Interviewer: What is the target, and where does the binder sit?

Designer: It is a DUF5666 domain-containing protein from an Acidobacteriota bacterium. A nanobody sits against its strands around T40 and E60 and the nearby loops. All structures and binding effects here are computed, with none measured in a laboratory.

Interviewer: Both chains are numbered sequentially, without antibody numbering.

The target is: MRRWFTVTLVAVVLGSAINGFAHHSTSYYSKEEKDFVKLTGKVVRWEFRSPHSQLYLEAEDKDGKLVTWRFESTPSAWLLREGVKKDSLAAGDIVTVEGFPIPGQPFAWLGMVTKADGTILRPQRSSATPDWWRP

The starting nanobody is: QVQLQESGGGLVQAGGSLRLSCAVSGIDISDAKMYWYRQAPGKQRELVAIIGSKRMILYADSAKGRFTISRDNTKNTVYLQMDNLKPEDTAVYYCNANRNGTDYWGQGTQVTVSS

Structure prediction before any mutation:
């Protein structure tokens, strides 16, 4: 059984200092090109909220095992400015997600989402977004 | 040298069926993720179906209930069975293999569905 609480508890620990929180929370994610992920899978959940929106994607890893990835993004107010809304994604949607993971773990900073019809959802770049990444 | 060769396209009346094949050489598809995409004139390329290396199977909404993706690793071939075809299914259909992060593309096969 997947324990969603562990993901939520990590988010709570990071919530105290706005400038320190932003720099600290994004330092976990690798900016190395070799760690970059591009995954196609099924949306499990789209959490459109503050302090961080989160996308849960079920996809096959390199060994063929189904893994649920968590892609962290900016607060929902910032997503709205980029045209990304609560109803932009729904459970069951098939999408391709590009992100910048914590190496060796199914947790990443969200770069962008491409929907099956080719529609692109691109959150504003953040300090976790590598300079080499030019979608 | 890696090659993906699609076949099985053609002209069919609405309500008909086609079976597309993607014969792969140069890599073993048993550890690859295999994809079908399609692109209609003037439109963006869109995902149709995925079959993972370990039996993950996903369909875009446009394909659910009408199309079936399958693989035969002994023939190094992936298939797309398309039933109850509609004029809006008219497109070039592309096979794609992703192995170890590298994408390989076929040349495409034309599917035309007349009303």
């Amino acid at each position: 059984m997947r324990r969603w609480f562990t993901v939520t508890l990590v988010a709570v620990v990071l919530g105290s200092a706005i400038n320190g929180f932003a720099h600290h929370s994004t330092s976990y994610y690798s900016k190395e090109e070799k760690d970059f992920v591009k995954l196609t899978g099924k949306v499990v959940r789209w959490e459109f909220r503050s302090p961080h929106s989160q996308l849960y994607l079920e996809a096959e890893d390199k060994d063929g095992k189904l893994v649920t990835w968590r892609f962290e993004s900016t607060p929902s107010a910032w997503l709205l400015r980029e045209g990304v809304k609560k109803d932009s994604l729904a459970a069951g949607d098939i999408v391709t997600v590009e992100g910048f993971p914590i190496p060796g773990q199914p947790f990443a900073w969200l770069g962008m989402v491409t929907k099956a019809d080719g529609t692109i959802l691109r959150p504003q770049r953040s300090s976790a977004t590598p300079d080499w990444w030019r979608p | 040298q890696v090659q993906l060769q699609e076949s099985g396209g053609g002209l069919v009346q609405a309500g008909g069926s086609l079976r597309l094949s993607c014969a792969v050489s140069g890599i073993d598809i048993s550890d690859a993720k295999m994809y079908w995409y399609r692109q209609a004139p003037g439109k963006q390329r869109e995902l149709v179906a995925i079959i993972g290396s370990k039996r993950m199977i996903l369909y875009a909404d446009s394909a659910k209930g009408r199309f079936t993706i399958s693989r035969d690793n002994t023939k190094n071939t992936v298939y797309l069975q398309m039933d109850n075809l509609k004029p809006e299914d008219t497109a070039v259909y592309y096979c794609n293999a992703n192995r170890n992060g590298t994408d390989y593309w076929g040349q495409g096969t034309q599917v035309t569905v007349s009303s």

The first step is G52→D with Y59→E, both in the binder's CDR2. G52 grazes target E60, and Y59 grazes target I94. Is the pair tolerated?

Designer: No, predicted affinity falls sharply, and no reliable pose emerges. An acid near E60 may be repelled, but either substitution could be responsible.

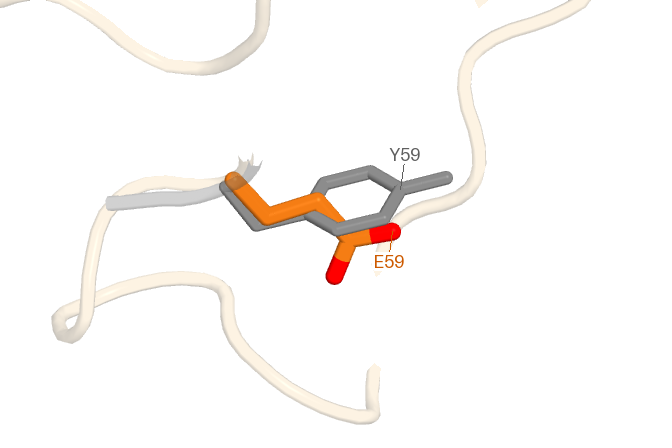
Y59→E, with the old side chain gray and the new orange; target residues, blue in close-ups, are too distant to appear. Dashes in these pictures mark polar contacts in a single prediction; the discussion ignores those that don't recur across predictions.

Interviewer: Next come K33→Y in CDR1 and S53→P in CDR2. Both original residues hydrogen-bond to target E60. Will this variant bind worse?

Designer: Yes, far worse in the prediction, with its placement uncertain. Proline lacks a backbone NH and restricts the loop, which might disrupt bonding to E60.

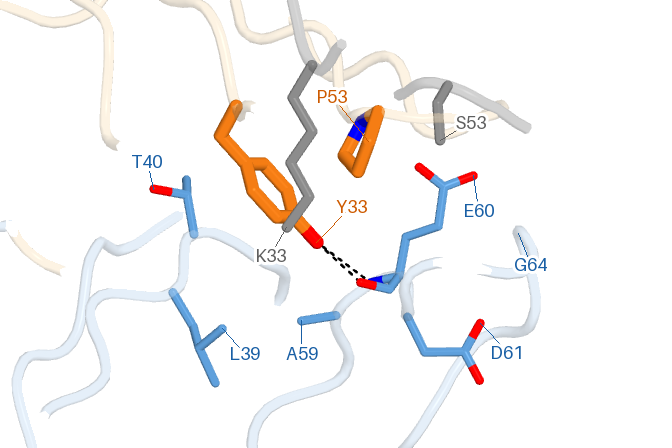
K33→Y and S53→P near target T40, E60 and D61.

Interviewer: Take S53→A with L58→I. Binder S53 bonds to target E60, while L58 rests on target G41 and I94. Better, worse or a tie?

Designer: Much worse, as modelled, with no dependable pose. The lost hydroxyl or isoleucine's different branching could matter. The starting design stays.

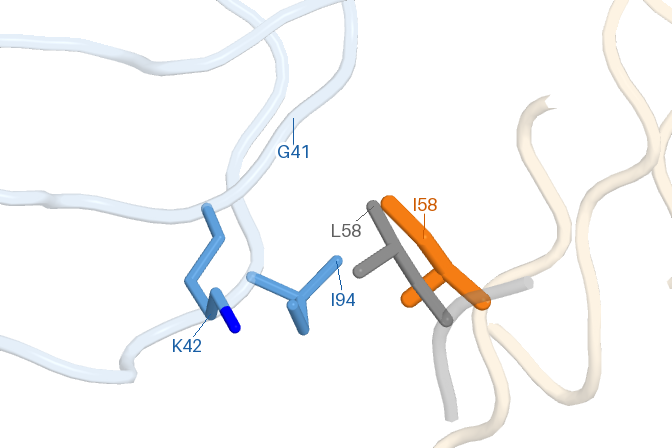
L58→I beside target G41, K42 and I94.

Interviewer: What do S53→Y and R55→K do to binding? Binder S53 has those E60 bonds, and R55 only brushes E60.

Designer: They strengthen predicted binding, giving the best design so far. Both residues make backbone hydrogen bonds with E60, and Y53 lies against target D61 and K62. These gains may outweigh losing binder K33's bond to E60 and M56's contact with target L66.

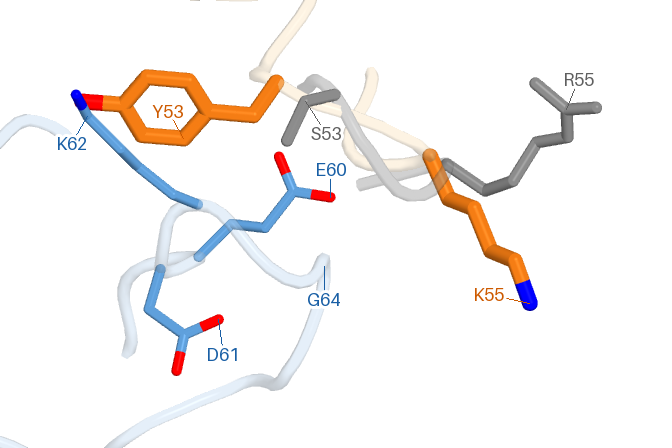
S53→Y and R55→K near target E60, D61 and K62.

Interviewer: On that design, are Y53→F and L58→Y tolerated? Binder Y53 lines target E60 through K62, and L58 covers G41 and I94.

Designer: No, expected affinity drops steeply, and the pose is uncertain. Y53's hydroxyl may matter, or a ring may crowd position 58.

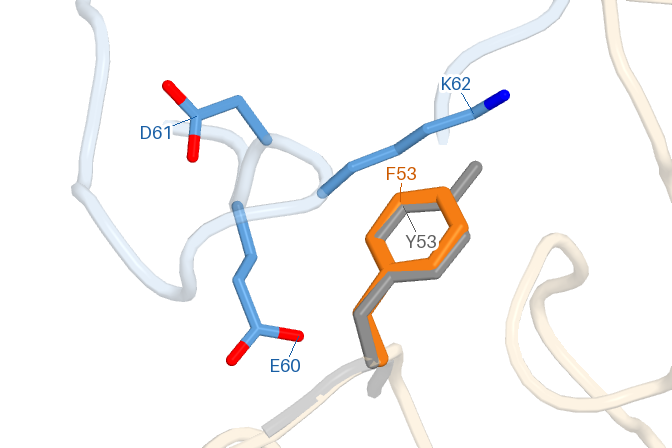
Y53→F beside target E60, D61 and K62.

Interviewer: Will G52→Y alone bind worse? The binder's glycine hardly reaches target E60.

Designer: No, it is predicted to bind far better, and we keep it. Y52 hydrogen-bonds to target T40's backbone and presses against A59 and E60, probably filling space that glycine leaves open. Binder K54 and M56 also gain contacts with E60 and A59, respectively.

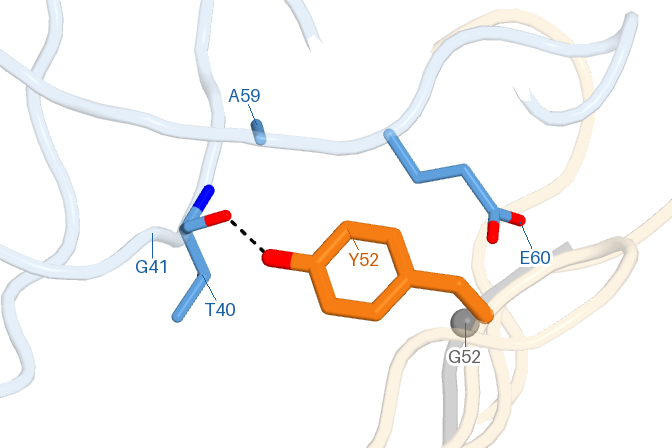
G52→Y among target T40, G41, A59 and E60.

Interviewer: How would you tag Y53→I, which replaces the ring against target D61 and K62?

Designer: Far worse, by prediction. Isoleucine only skims E60 and K62, the backbone bond to E60 disappears, and binder N100 loses its hydrogen bond to K62. A branched, nonpolar side chain seems ill suited to this charged loop.

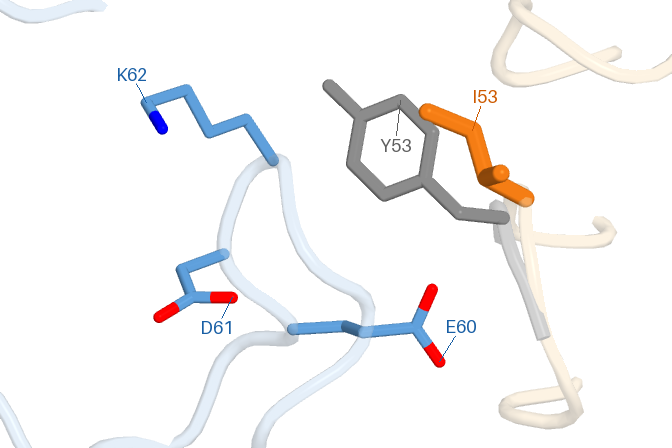
Y53→I beside target E60, D61 and K62.

Interviewer: What about Y35→R in CDR1 with Y53→M? Binder Y35 touches and hydrogen-bonds to target T40, while Y53 lines the K62 loop.

Designer: They greatly weaken computed binding, leaving no trustworthy pose. Two flexible side chains may be poor replacements for flat rings, though their effects cannot be separated.

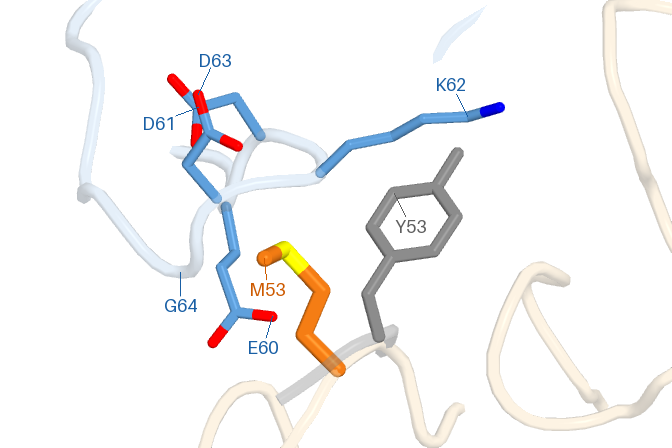
Y53→M near target E60 through G64.

Interviewer: Binder K55 makes a backbone hydrogen bond with target E60. Is K55→D tolerated?

Designer: No, the predicted loss of affinity is large, and the placement is unresolved. Arginine and lysine both allow a pose here, so the likely problem is negative charge beside E60.

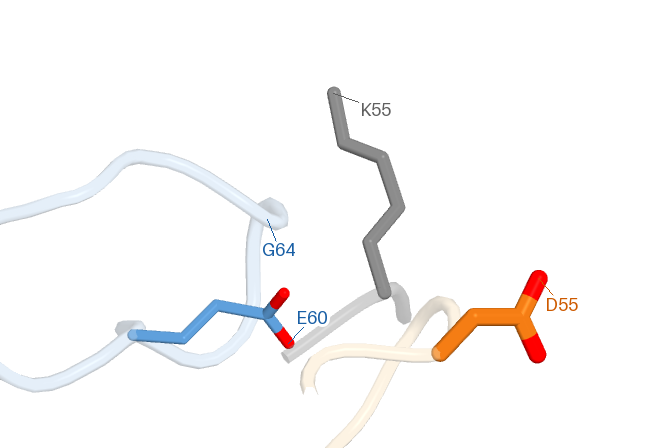
K55→D near target E60 and G64.

Interviewer: Now Y35→N with Y52→F. Both binder tyrosines hydrogen-bond to target T40, and Y52 also contacts A59 and E60. Will binding be worse?

Designer: Yes, it is modelled as worse. F52 still meets A59 and E60 but has no hydroxyl to bond with T40, and N35 makes no lasting contact. The weaker hold on T40 probably explains it.

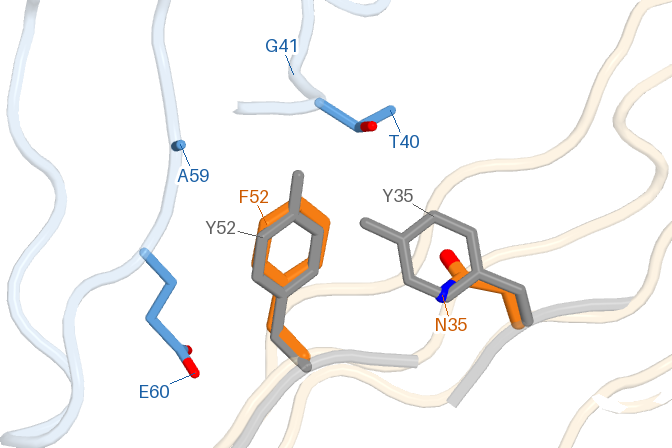
Y35→N and Y52→F around target T40, A59 and E60.

Interviewer: Consider Y52→R with D103→G in CDR3. Binder Y52 spans target T40 and E60, and D103 forms a salt bridge with target K38. Better, worse or a tie?

Designer: Much worse, computationally, with no credible pose. Glycine cannot keep the salt bridge, and arginine may fit poorly where the ring sits. Either could be costly.

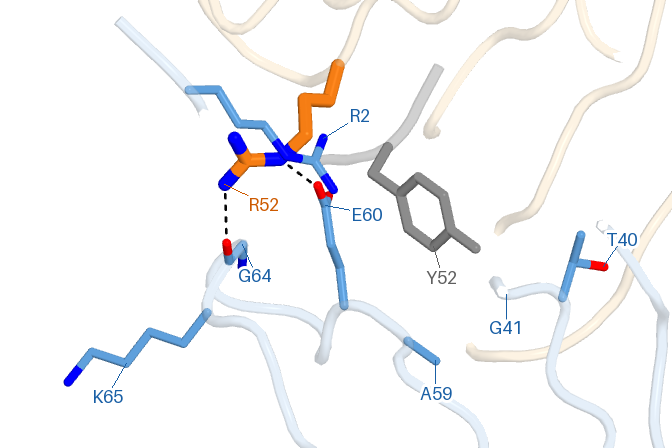
Y52→R near target T40, A59 and E60.

Interviewer: What do I50→Y and Y59→F do in CDR2? Binder I50 leans on target T40, and Y59 just reaches I94.

Designer: They sharply weaken expected binding, and the pose is unsettled. Y50 might crowd the nearby Y52, but Y59's lost hydroxyl could also contribute. The G52→Y design remains the best design so far.

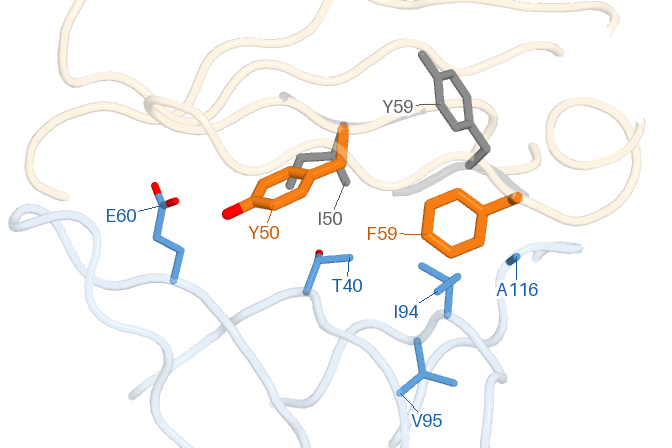
I50→Y and Y59→F near target T40, E60 and I94.

Interviewer: Are N98→D and G101→R tolerated? Neither of these CDR3 residues holds a stable contact with the target.

Designer: Yes, predicted affinity even improves, and both are carried forward. R101 hydrogen-bonds to the backbones of target E33 and K34, extending the interface. That is the likelier cause, although D98, still without a regular contact, could help shape CDR3.

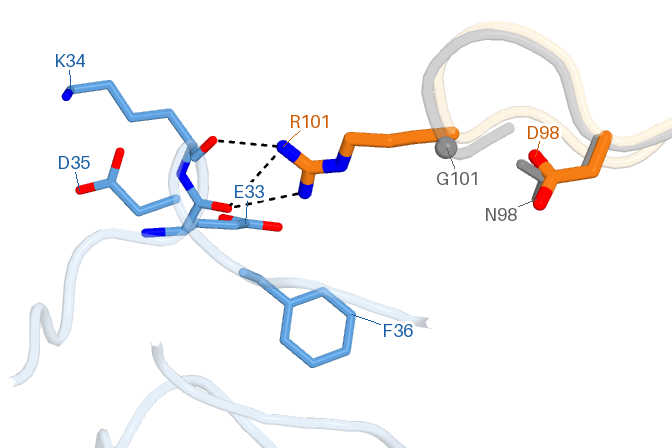
N98→D and G101→R, with target E33 through F36.

Interviewer: Will Y52→G bind worse? It removes the binder's ring from target T40, A59 and E60.

Designer: Yes, far worse in the model, so Y52 stays. Glycine scarcely meets E60, and binder K54 and M56 lose packing contacts. New contacts, including binder K33 with target K38 and R101 with F36, apparently cannot make up for the gap.

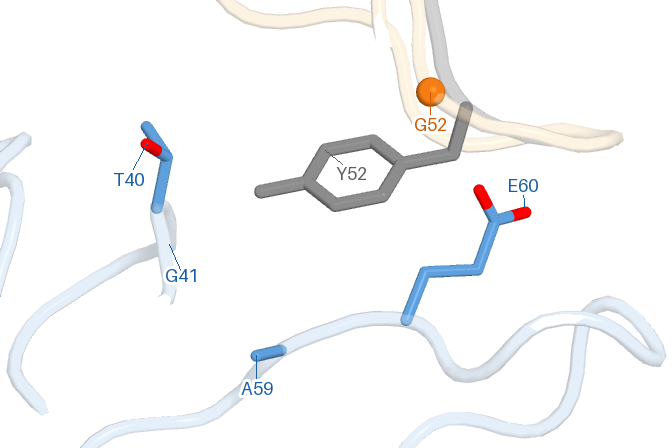
Y52→G near target T40, A59 and E60.

Interviewer: How would you tag I50→F together with Y52→G? Both binder residues currently touch target T40, with Y52 also against A59 and E60.

Designer: Better, as predicted, and both are kept. F50 sits on T40, while G52 again grazes E60. Binder K33 bonds to target K38's backbone and R101 gains contact with F36, though it loses its E33 bond. Since Y52→G alone is much worse, F50 accounts for the recovery. Its ring may fill some of the vacated space, but the contacts alone do not explain the gain.

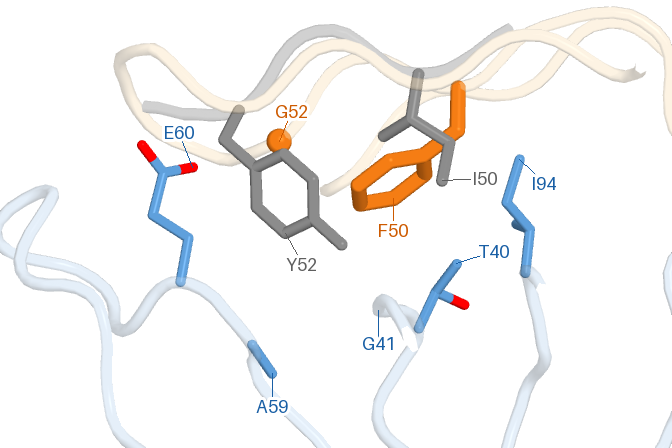
I50→F and Y52→G near target T40, E60 and I94.

Interviewer: Which design is best overall?

Designer: That one, which has a confidently modelled interface and is predicted to bind far better than the start. It carries I50→F, S53→Y, R55→K, N98→D and G101→R.

Its sequence is: QVQLQESGGGLVQAGGSLRLSCAVSGIDISDAKMYWYRQAPGKQRELVAFIGYKKMILYADSAKGRFTISRDNTKNTVYLQMDNLKPEDTAVYYCNADRNRTDYWGQGTQVTVSS

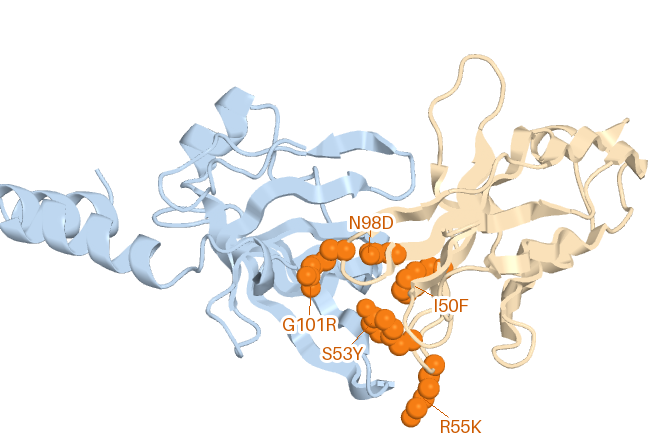
The final complex, with the target pale blue, the binder pale orange and changed side chains as orange spheres.

Interviewer: What does this target want from a binder?

Designer: The predictions favor aromatic cover over target T40, from binder Y35 plus either Y52 or F50 paired with G52. They favor CDR2 backbone bonds to target E60, with tyrosine at binder position 53 against D61 and K62 and a positive side chain at 55.

Around that core, the favored design has binder M56 and L58 making nonpolar contacts, D103 pairing with target K38, and R101 reaching the backbone at F36. Framework residues Q44, E46 and L47 hold target A116 through G118.

The clearest things to avoid are aspartate at binder position 55, isoleucine at 53, and glycine at 52 without a ring at 50. The other unfavorable substitutions come in pairs, so their individual costs remain uncertain.